Designing a Minibinder Against a Four Helix Bundle

A site built mostly from helices poses a mixed chemical problem. Its nonpolar side chains lie among hydroxyls, charges and backbone groups, and a binder must cover the oily parts without stranding the polar ones away from water. Here the site belongs to a four helix bundle protein from Candidatus Levybacteria, and the binder is a 79-residue miniprotein that meets it with two helices.

Target sequence: MNDKGLIDKPQDIAERVFIFVTRVLKMTTQLPRNSINMVLINQIIRSATSIGANIEEARGAHTKTDFTYGMNLAKKEARETCYWLRLIINTNYQLENRLKNLLQENEEIIKILTTIVKSSKTRIFSS

Starting binder: DEDEDEDEEDEDGDFKLGDLLDAEPIGLLRLFFALVAKNGLSKEEAQKKFIARFSALLDLVAKLRKAEKEKKKKEEKKD

Folding the sequences together gives this model.
């Protein structure tokens, strides 16, 4: 039996998003550099890094209202990233297997952020 | 133009260029988020710096992949 603190360690959404974004960045290095892919790469880099940036700003918030707002922005960016991933899949079939798993993780991140926003709103109302 | 899949998976199942890129993007990404977290730069300023550095990395990756592709074509010609 190891340290009890490690048994119930909560999953850190900031760390999960960091890992997800590194996977997105690695994927962009593997796309052919044609005009369509260059547009999609620029879009997904911006939207993916914005997920993490909004979470980092939200974690520094002093009010629950500002926290909820920042996490909701992160959710919106995660949904936009999901859209760009689907477009990339449609234009780069040879990477479909790798991108399918990345898309699934994107969807899981959206679910987690949705739960965080809902939980944060519940605490605001109950106080 | 769409010959990318044979570069990475046919060679040896290992992706040495990917190893280099994993190290560089991770470090840049950690710096980006650290700057946002510390409030030293605005989110927009930190993102601008990250994008500039990552764009340079993408250009380097494209050059390395082009050189590797040319090496493979020369080896096929000799066969």
């Amino acid at each position: 039996m190891n340290d009890k603190g490690l048994i119930d360690k909560p999953q850190d959404i900031a760390e999960r998003v960091f890992i997800f974004v590194t996977r997105v960045l690695k994927m962009t290095t593997q796309l052919p550099r044609n005009s369509i892919n260059m547009v999609l790469i620029n879009q997904i880099i911006r939207s993916a890094t914005s997920i993490g940036a909004n979470i980092e700003e939200a974690r520094g918030a002093h009010t629950k209202t500002d926290f909820t707002y920042g996490m909701n922005l992160a959710k919106k960016e995660a949904r936009e990233t999901c859209y760009w991933l689907r477009l990339i899949i449609n234009t780069n079939y040879q990477l479909e297997n790798r991108l399918k798993n990345l898309l699934q993780e994107n969807e899981e991140i959206i679910k987690i952020l949705t739960t965080i926003v809902k939980s944060s709103k519940t605490r605001i109302f109950s106080s | 133009d769409e010959d990318e899949d044979e570069d990475e998976e046919d060679e040896d199942g290992d992706f040495k260029l990917g190893d280099l890129l994993d190290a560089e993007p991770i470090g840049l990404l950690r710096l980006f988020f650290a700057l946002v977290a510390k409030n030293g730069l605005s989110k927009e300023e930190a993102q601008k710096k990250f994008i500039a550095r990552f764009s340079a990395l993408l250009d380097l990756v494209a050059k390395l992949r082009k050189a590797e592709k040319e090496k493979k074509k020369k080896e096929e010609k000799k066969d």

Nothing here is measured experimentally: both the structures and the effects on binding are computed predictions. Every substitution is in the binder, and each mutant is made from and compared with the baseline, the best design so far.

Q: What happens with L29H in helix 1 and R65K in helix 2?

A: The mutant ranks worse and is set aside. In the baseline, Leu29 lies against the target's Phe18, Val21, Thr22 and Leu25, while Arg65 hydrogen bonds to the backbone of target Thr29. The mutant cannot be placed reliably, so its contacts are unknown. A polar histidine plausibly suits that largely oily patch poorly, but the shorter lysine may also contribute.

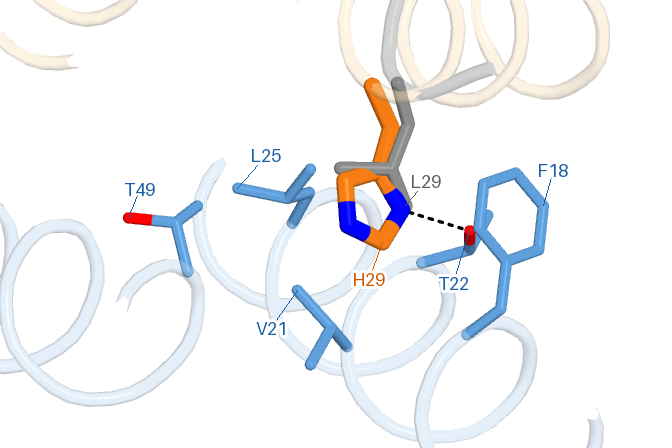
L29H, with the old side chain gray, the new one orange, and target Phe18, Val21, Thr22, Leu25 and Thr49 blue. These views use one predicted model apiece and draw its polar contacts as dashes; the text counts only contacts that most of the models share.

Q: How about F32L in helix 1 with Q47V in helix 2?

A: Predicted binding is far weaker, and neither is kept. Phe32 covers target Thr49 and Ala53, and Gln47 hydrogen bonds to the target's Thr49, Ser50 and Arg46 backbone. No trustworthy arrangement emerges for the mutant. Valine's side chain cannot make those bonds and leucine offers less surface than a ring, so either could be responsible.

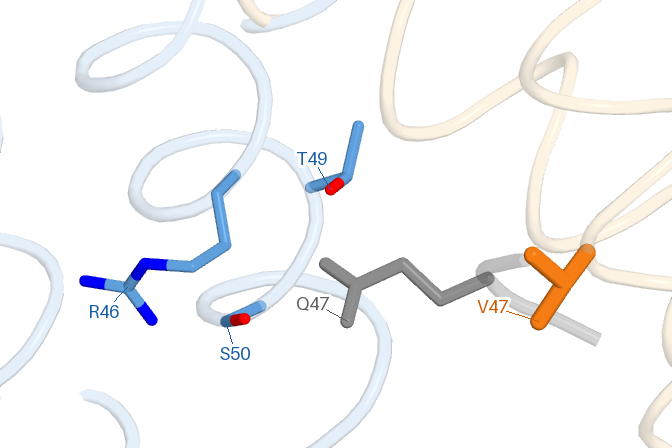
Q47V, laid onto the baseline's pose, beside target Arg46, Thr49 and Ser50.

Q: What follows from L29I in helix 1 and L58F in helix 2?

A: This pair is predicted to bind worse, so the baseline stands. Leu29 sits in the patch around target Phe18 and Leu58 touches target Thr29, but where their replacements settle is uncertain. Both remain nonpolar, which suggests a problem of shape, whether isoleucine's branch near the backbone or phenylalanine's bulk.

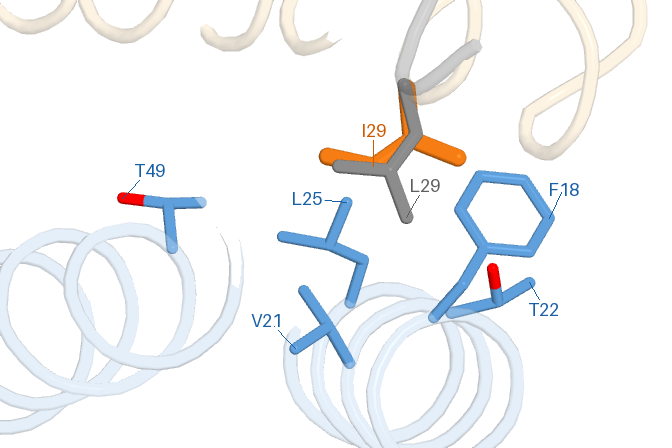
L29I among target Phe18, Val21, Thr22, Leu25 and Thr49.

Q: What does F33Y do in helix 1?

A: The modelled interface improves greatly, and this mutant becomes the baseline. Tyrosine keeps phenylalanine's contacts with target Phe18, Gly52, Ala53 and Glu56 and adds a hydrogen bond to the backbone of target Thr49. The likely advantage is a polar anchor gained without giving up ring packing. Elsewhere, binder Leu29 reaches target Thr49, Lys43 forms a salt bridge with target Glu57, and Gln47 settles against target Arg46.

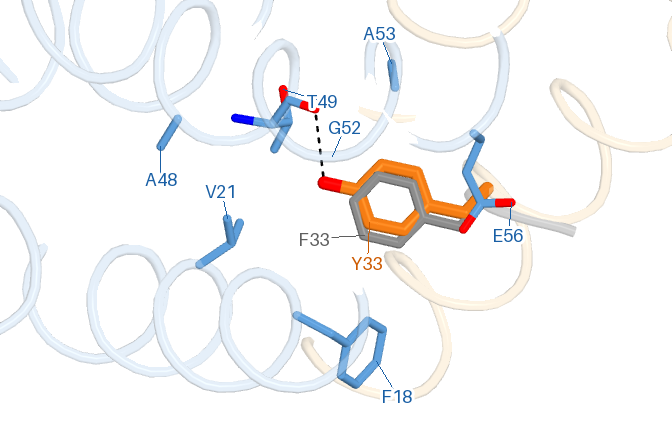
F33Y with target residues including Phe18, Thr49, Gly52, Ala53 and Glu56.

Q: And V36E, a turn further along helix 1?

A: It ranks far worse and is dropped. Val36 rests against target Glu57 in the baseline. The mutant's position is too uncertain to read, but a carboxylate here would probably be repelled by that glutamate.

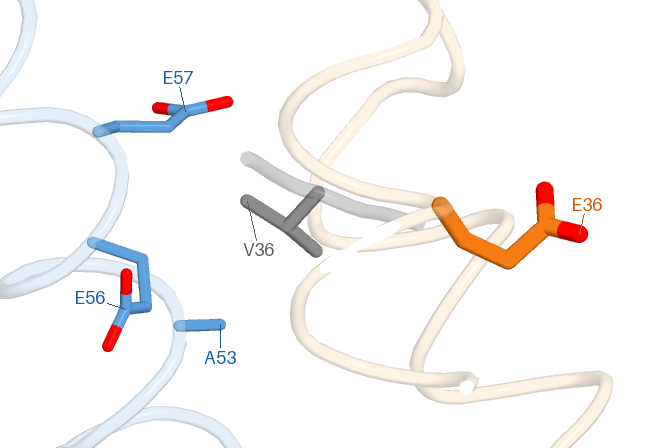
V36E, laid onto the baseline's pose, near target Ala53, Glu56 and Glu57.

Q: How does F54M fare in helix 2?

A: It is predicted to bind more weakly, so Phe54 stays. The ring spans target Leu25 and Ile45, whereas methionine holds only Leu25. A slender, flexible chain seems less able to cover this nonpolar surface.

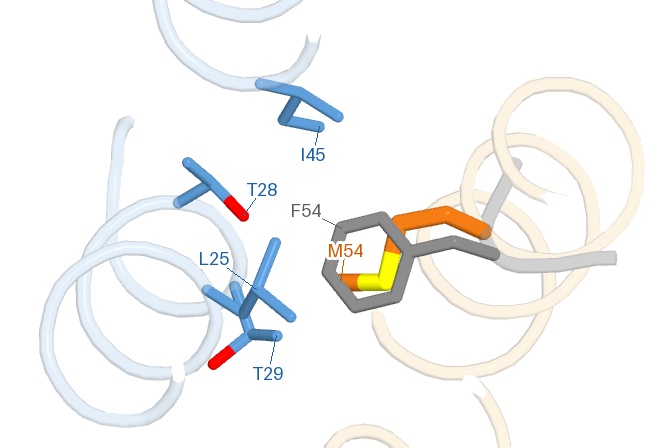
F54M facing target Leu25, Thr28, Thr29 and Ile45.

Q: What comes of E4H, in the binder's N-terminal loop?

A: The ranking is essentially unchanged, and the baseline remains. Neither glutamate nor histidine makes lasting contact with the target, which probably explains the indifference.

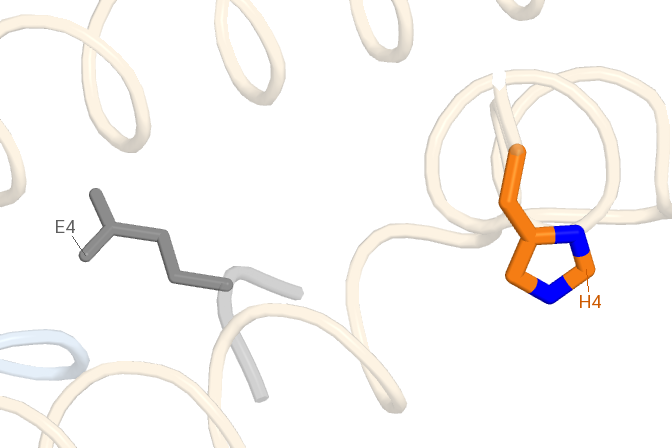
E4H, with the old binder laid onto the new pose and no target residue close enough to draw.

Q: What about F54V in helix 2?

A: The modelled interface deteriorates sharply, and valine is discarded. It only grazes target Leu25 and Ile45, which the ring covers, and is presumably too short. Binder Leu58, Val61 and Ala62 pick up contacts, but Asp22 loses its salt bridge to target Lys26, Pro25 leaves target Leu25, and Phe32 leaves target Thr49. This suggests that the binder shifts around the gap.

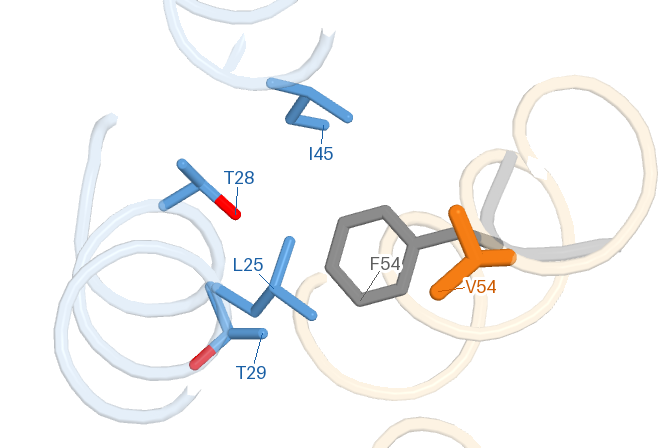
F54V opposite target Leu25, Thr28, Thr29 and Ile45.

Q: Where does L21I, in helix 1, leave the design?

A: It is predicted to bind more tightly and becomes the baseline. Leucine touches target Thr29, while isoleucine touches both Thr29 and Lys26. Its different branching may fit better against the lysine, whose stem is hydrocarbon despite its charged tip. Binder Tyr33 also gains packing against target Thr49, though Gln47 gives up its packing against target Arg46.

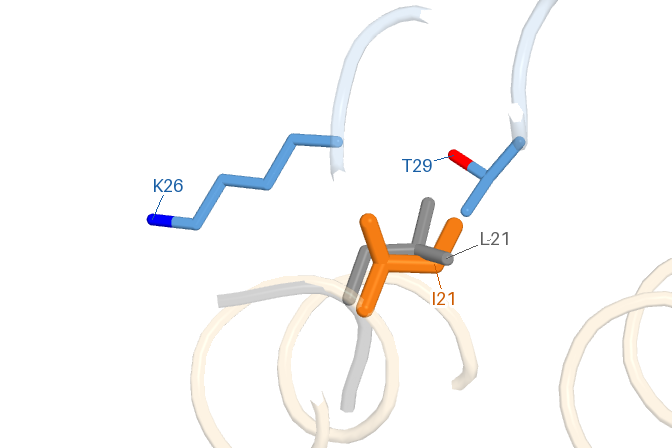
L21I beside target Lys26 and Thr29.

Q: What is the effect of G18N and P25I, both in helix 1?

A: The mutant ranks better, and both pass into the baseline. Gly18 has no stable partner, and Asn18 merely brushes target Lys26. Pro25 touches target Leu25, while the new isoleucine spreads across the target's Thr22, Leu25 and Lys26. Binder Gln47 regains its packing against target Arg46, and binder Ile26 loses target Thr22. Wider coverage may help, as may removing glycine and proline, both poor helix formers, but the two substitutions cannot be credited separately.

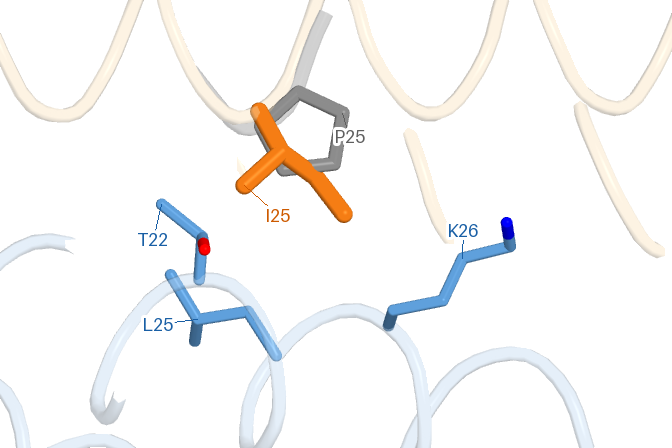
P25I with target Thr22, Leu25 and Lys26.

Q: Suppose helix 2 takes both Q47M and F54M?

A: Predicted binding is worse, and the baseline holds. Met47 still leans on target Arg46 but lacks glutamine's hydrogen bonds to that residue's backbone and to target Thr49 and Ser50. Met54 retains target Leu25 and Ile45 but loses Thr29, which Phe54 now reaches. Binder Leu58 gains target Thr28, while Tyr33 loses its packing against target Thr49. F54M alone already ranks worse on an earlier baseline, so the cost of the missing bonds is unclear.

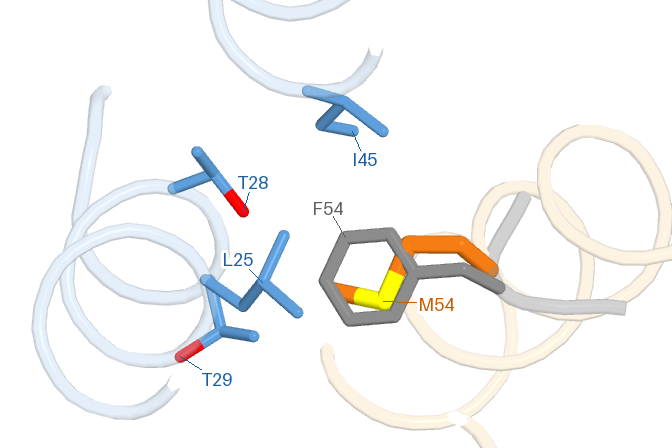
F54M near target Leu25, Thr28, Thr29 and Ile45.

Q: How do R30I in helix 1 and A62R in helix 2 turn out?

A: Together they rank far worse and are left behind. Arg30 lies against target Phe18 and Ala62 against target Arg33, yet neither replacement keeps a steady contact. Binder Tyr33, Gln47 and Phe50 also lose some packing. Isoleucine may lack arginine's reach, and the new Arg62 may be repelled by the target's arginine.

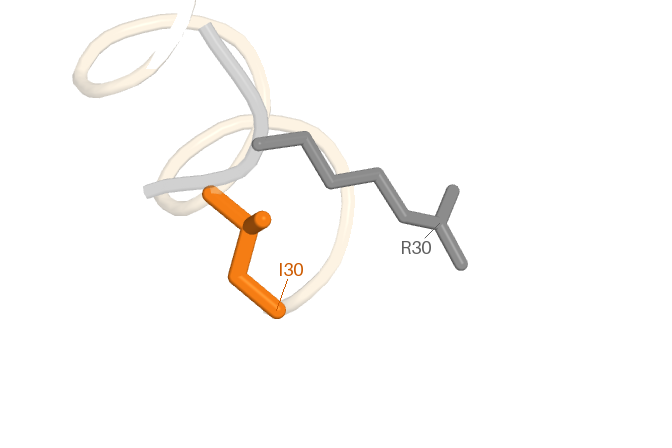
R30I, with the old binder laid onto the new pose and no target residue within drawing range.

Q: What does D1N do at the binder's N-terminus?

A: Predicted binding stays about level, and the substitution is not adopted. This loop position has no persistent target contact as either aspartate or asparagine, so its charge appears unimportant.

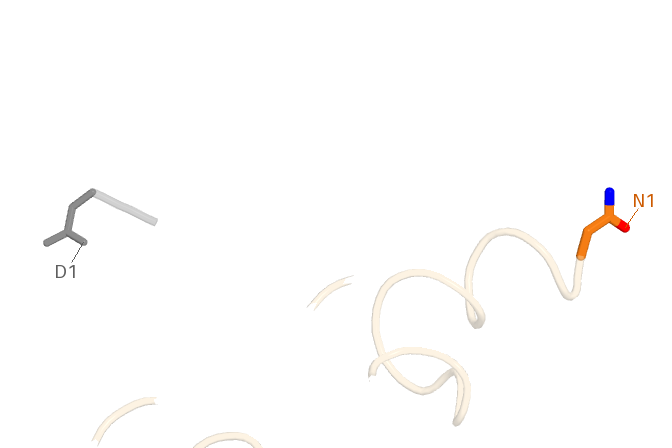
D1N, with the old binder overlaid on the new pose and no target residue near enough to show.

Q: And F50L in helix 2?

A: The mutant is predicted to bind far more weakly, so Phe50 remains. The ring bridges target Leu25, Ile45 and Thr49, and leucine lets go of Leu25. Binder Tyr33 also loses packing against target Thr49 and Glu56, although Leu29 gains target Thr22. Being nonpolar is apparently insufficient without the ring's reach.

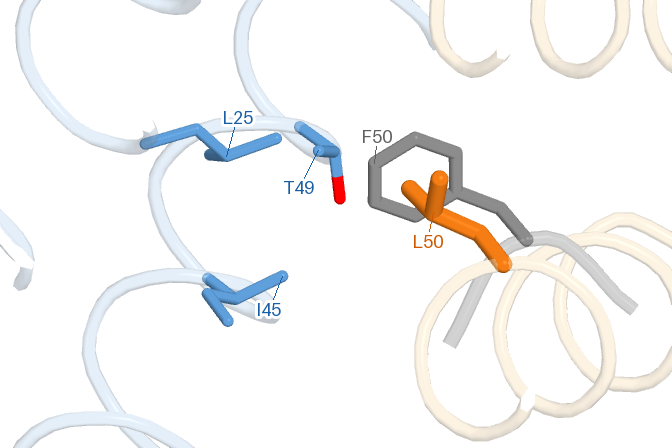
F50L against target Leu25, Ile45 and Thr49.

Q: What happens with D5E in the N-terminal loop?

A: It ranks about the same, leaving the baseline in place. The side chain lengthens and keeps its charge, and neither version engages the target consistently.

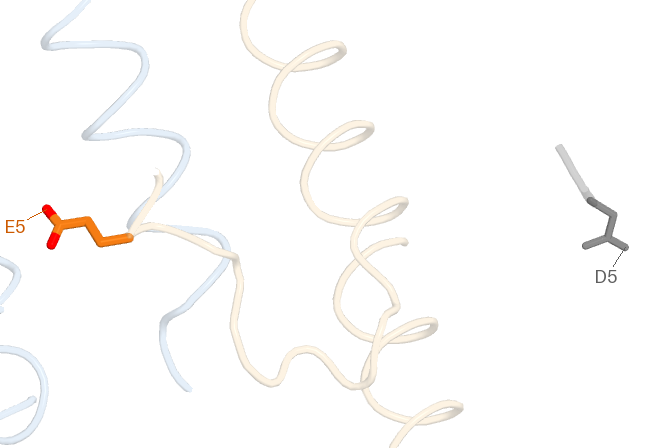
D5E, with the old binder laid onto the new pose and no target residue close enough to appear.

Q: What results from F32N in helix 1 with L58H in helix 2?

A: The modelled interface deteriorates greatly, and both are dropped. Asn32 loses the ring's hold on target Thr49 and Ala53, and binder Tyr33 no longer packs against Thr49. Where Leu58 touches only target Thr29, His58 meets the target's Thr28, Thr29 and Ile41 and hydrogen bonds to its Arg33 and Thr28 backbone. The lost ring may outweigh these additions, or burying histidine may carry its own cost. New contacts alone do not guarantee a better ranking.

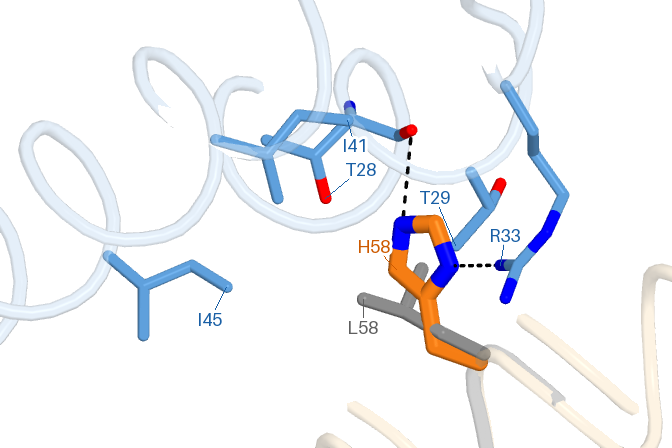
L58H among target Thr28, Thr29, Arg33, Ile41 and Ile45.

Q: How does F54V in helix 2 behave on the present baseline?

A: Once more it ranks far worse and is not kept. Phe54 covers target Leu25, Thr29 and Ile45, while valine holds only Ile45. Binder Ile51 gains a contact with target Arg46, evidently too little to compensate. The same outcome on two baselines points to a need for a large side chain here.

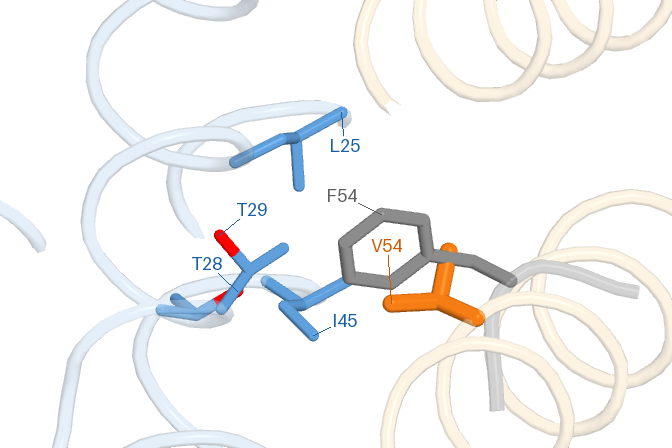
F54V beside target Leu25, Thr28, Thr29 and Ile45.

Q: What about A37R in helix 1?

A: Predicted binding is much the same, so Ala37 stays. Alanine scarcely reaches target Glu56, whereas arginine lies against it and forms a salt bridge. The contacts do not explain the flat result, though the costs of shedding water and ordering a long side chain may cancel the attraction.

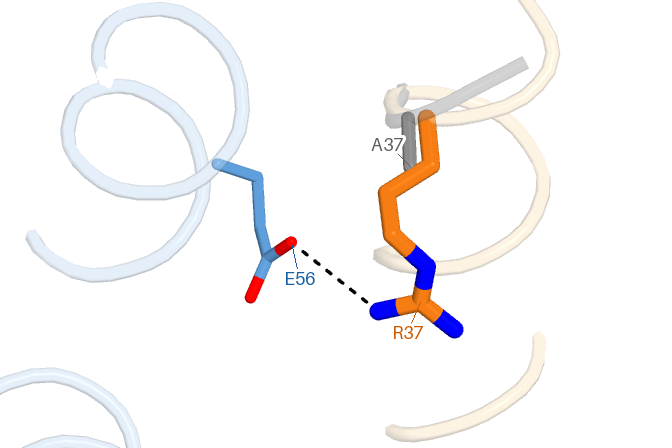
A37R next to target Glu56.

The best design overall carries G18N, L21I, P25I and F33Y. It ranks far better than the start, and its interface is modelled with confidence.

Final binder: DEDEDEDEEDEDGDFKLNDLIDAEIIGLLRLFYALVAKNGLSKEEAQKKFIARFSALLDLVAKLRKAEKEKKKKEEKKD

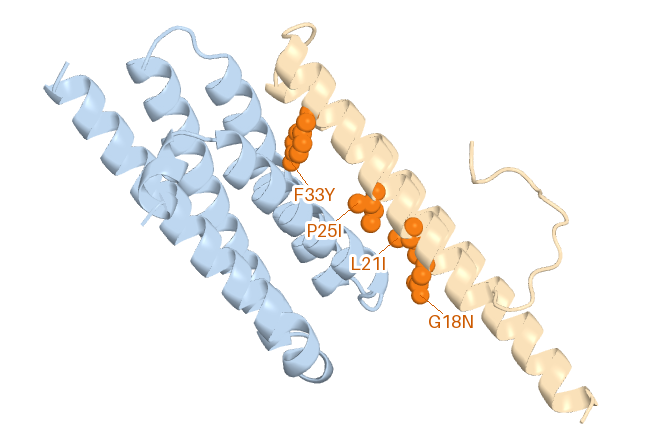
The whole final complex, with the target pale blue, the binder pale orange and the side chains that differ from the start as orange spheres.

For this target, the predictions favor broad nonpolar packing with well-placed polar anchors. On binder helix 2, Phe50 and Phe54 supply large rings over target Leu25 and Ile45. On helix 1, Tyr33 provides the clearest single gain, packing its ring while hydrogen bonding to the backbone of target Thr49. Isoleucine is favored at binder position 21, against target Lys26, and Ile25 is favored in company with Asn18.

The predictions also favor keeping the binder's Leu29 and Arg30 against target Phe18, its aromatic Phe32 and hydrogen-bonding Gln47 around target Thr49, its Leu58 and Arg65 at target Thr29, and its small Ala62 beside target Arg33, although this evidence comes only from paired substitutions. Binder Asp22, Lys43 and Asp59 form modelled salt bridges with target Lys26, Glu57 and Arg33 respectively, but no mutant tests them.

The predictions disfavor replacing the rings at binder positions 50 and 54 with smaller side chains, or putting an acid at position 36 beside target Glu57. They are largely indifferent to the substitutions tried in the N-terminal loop and to an added salt bridge with target Glu56.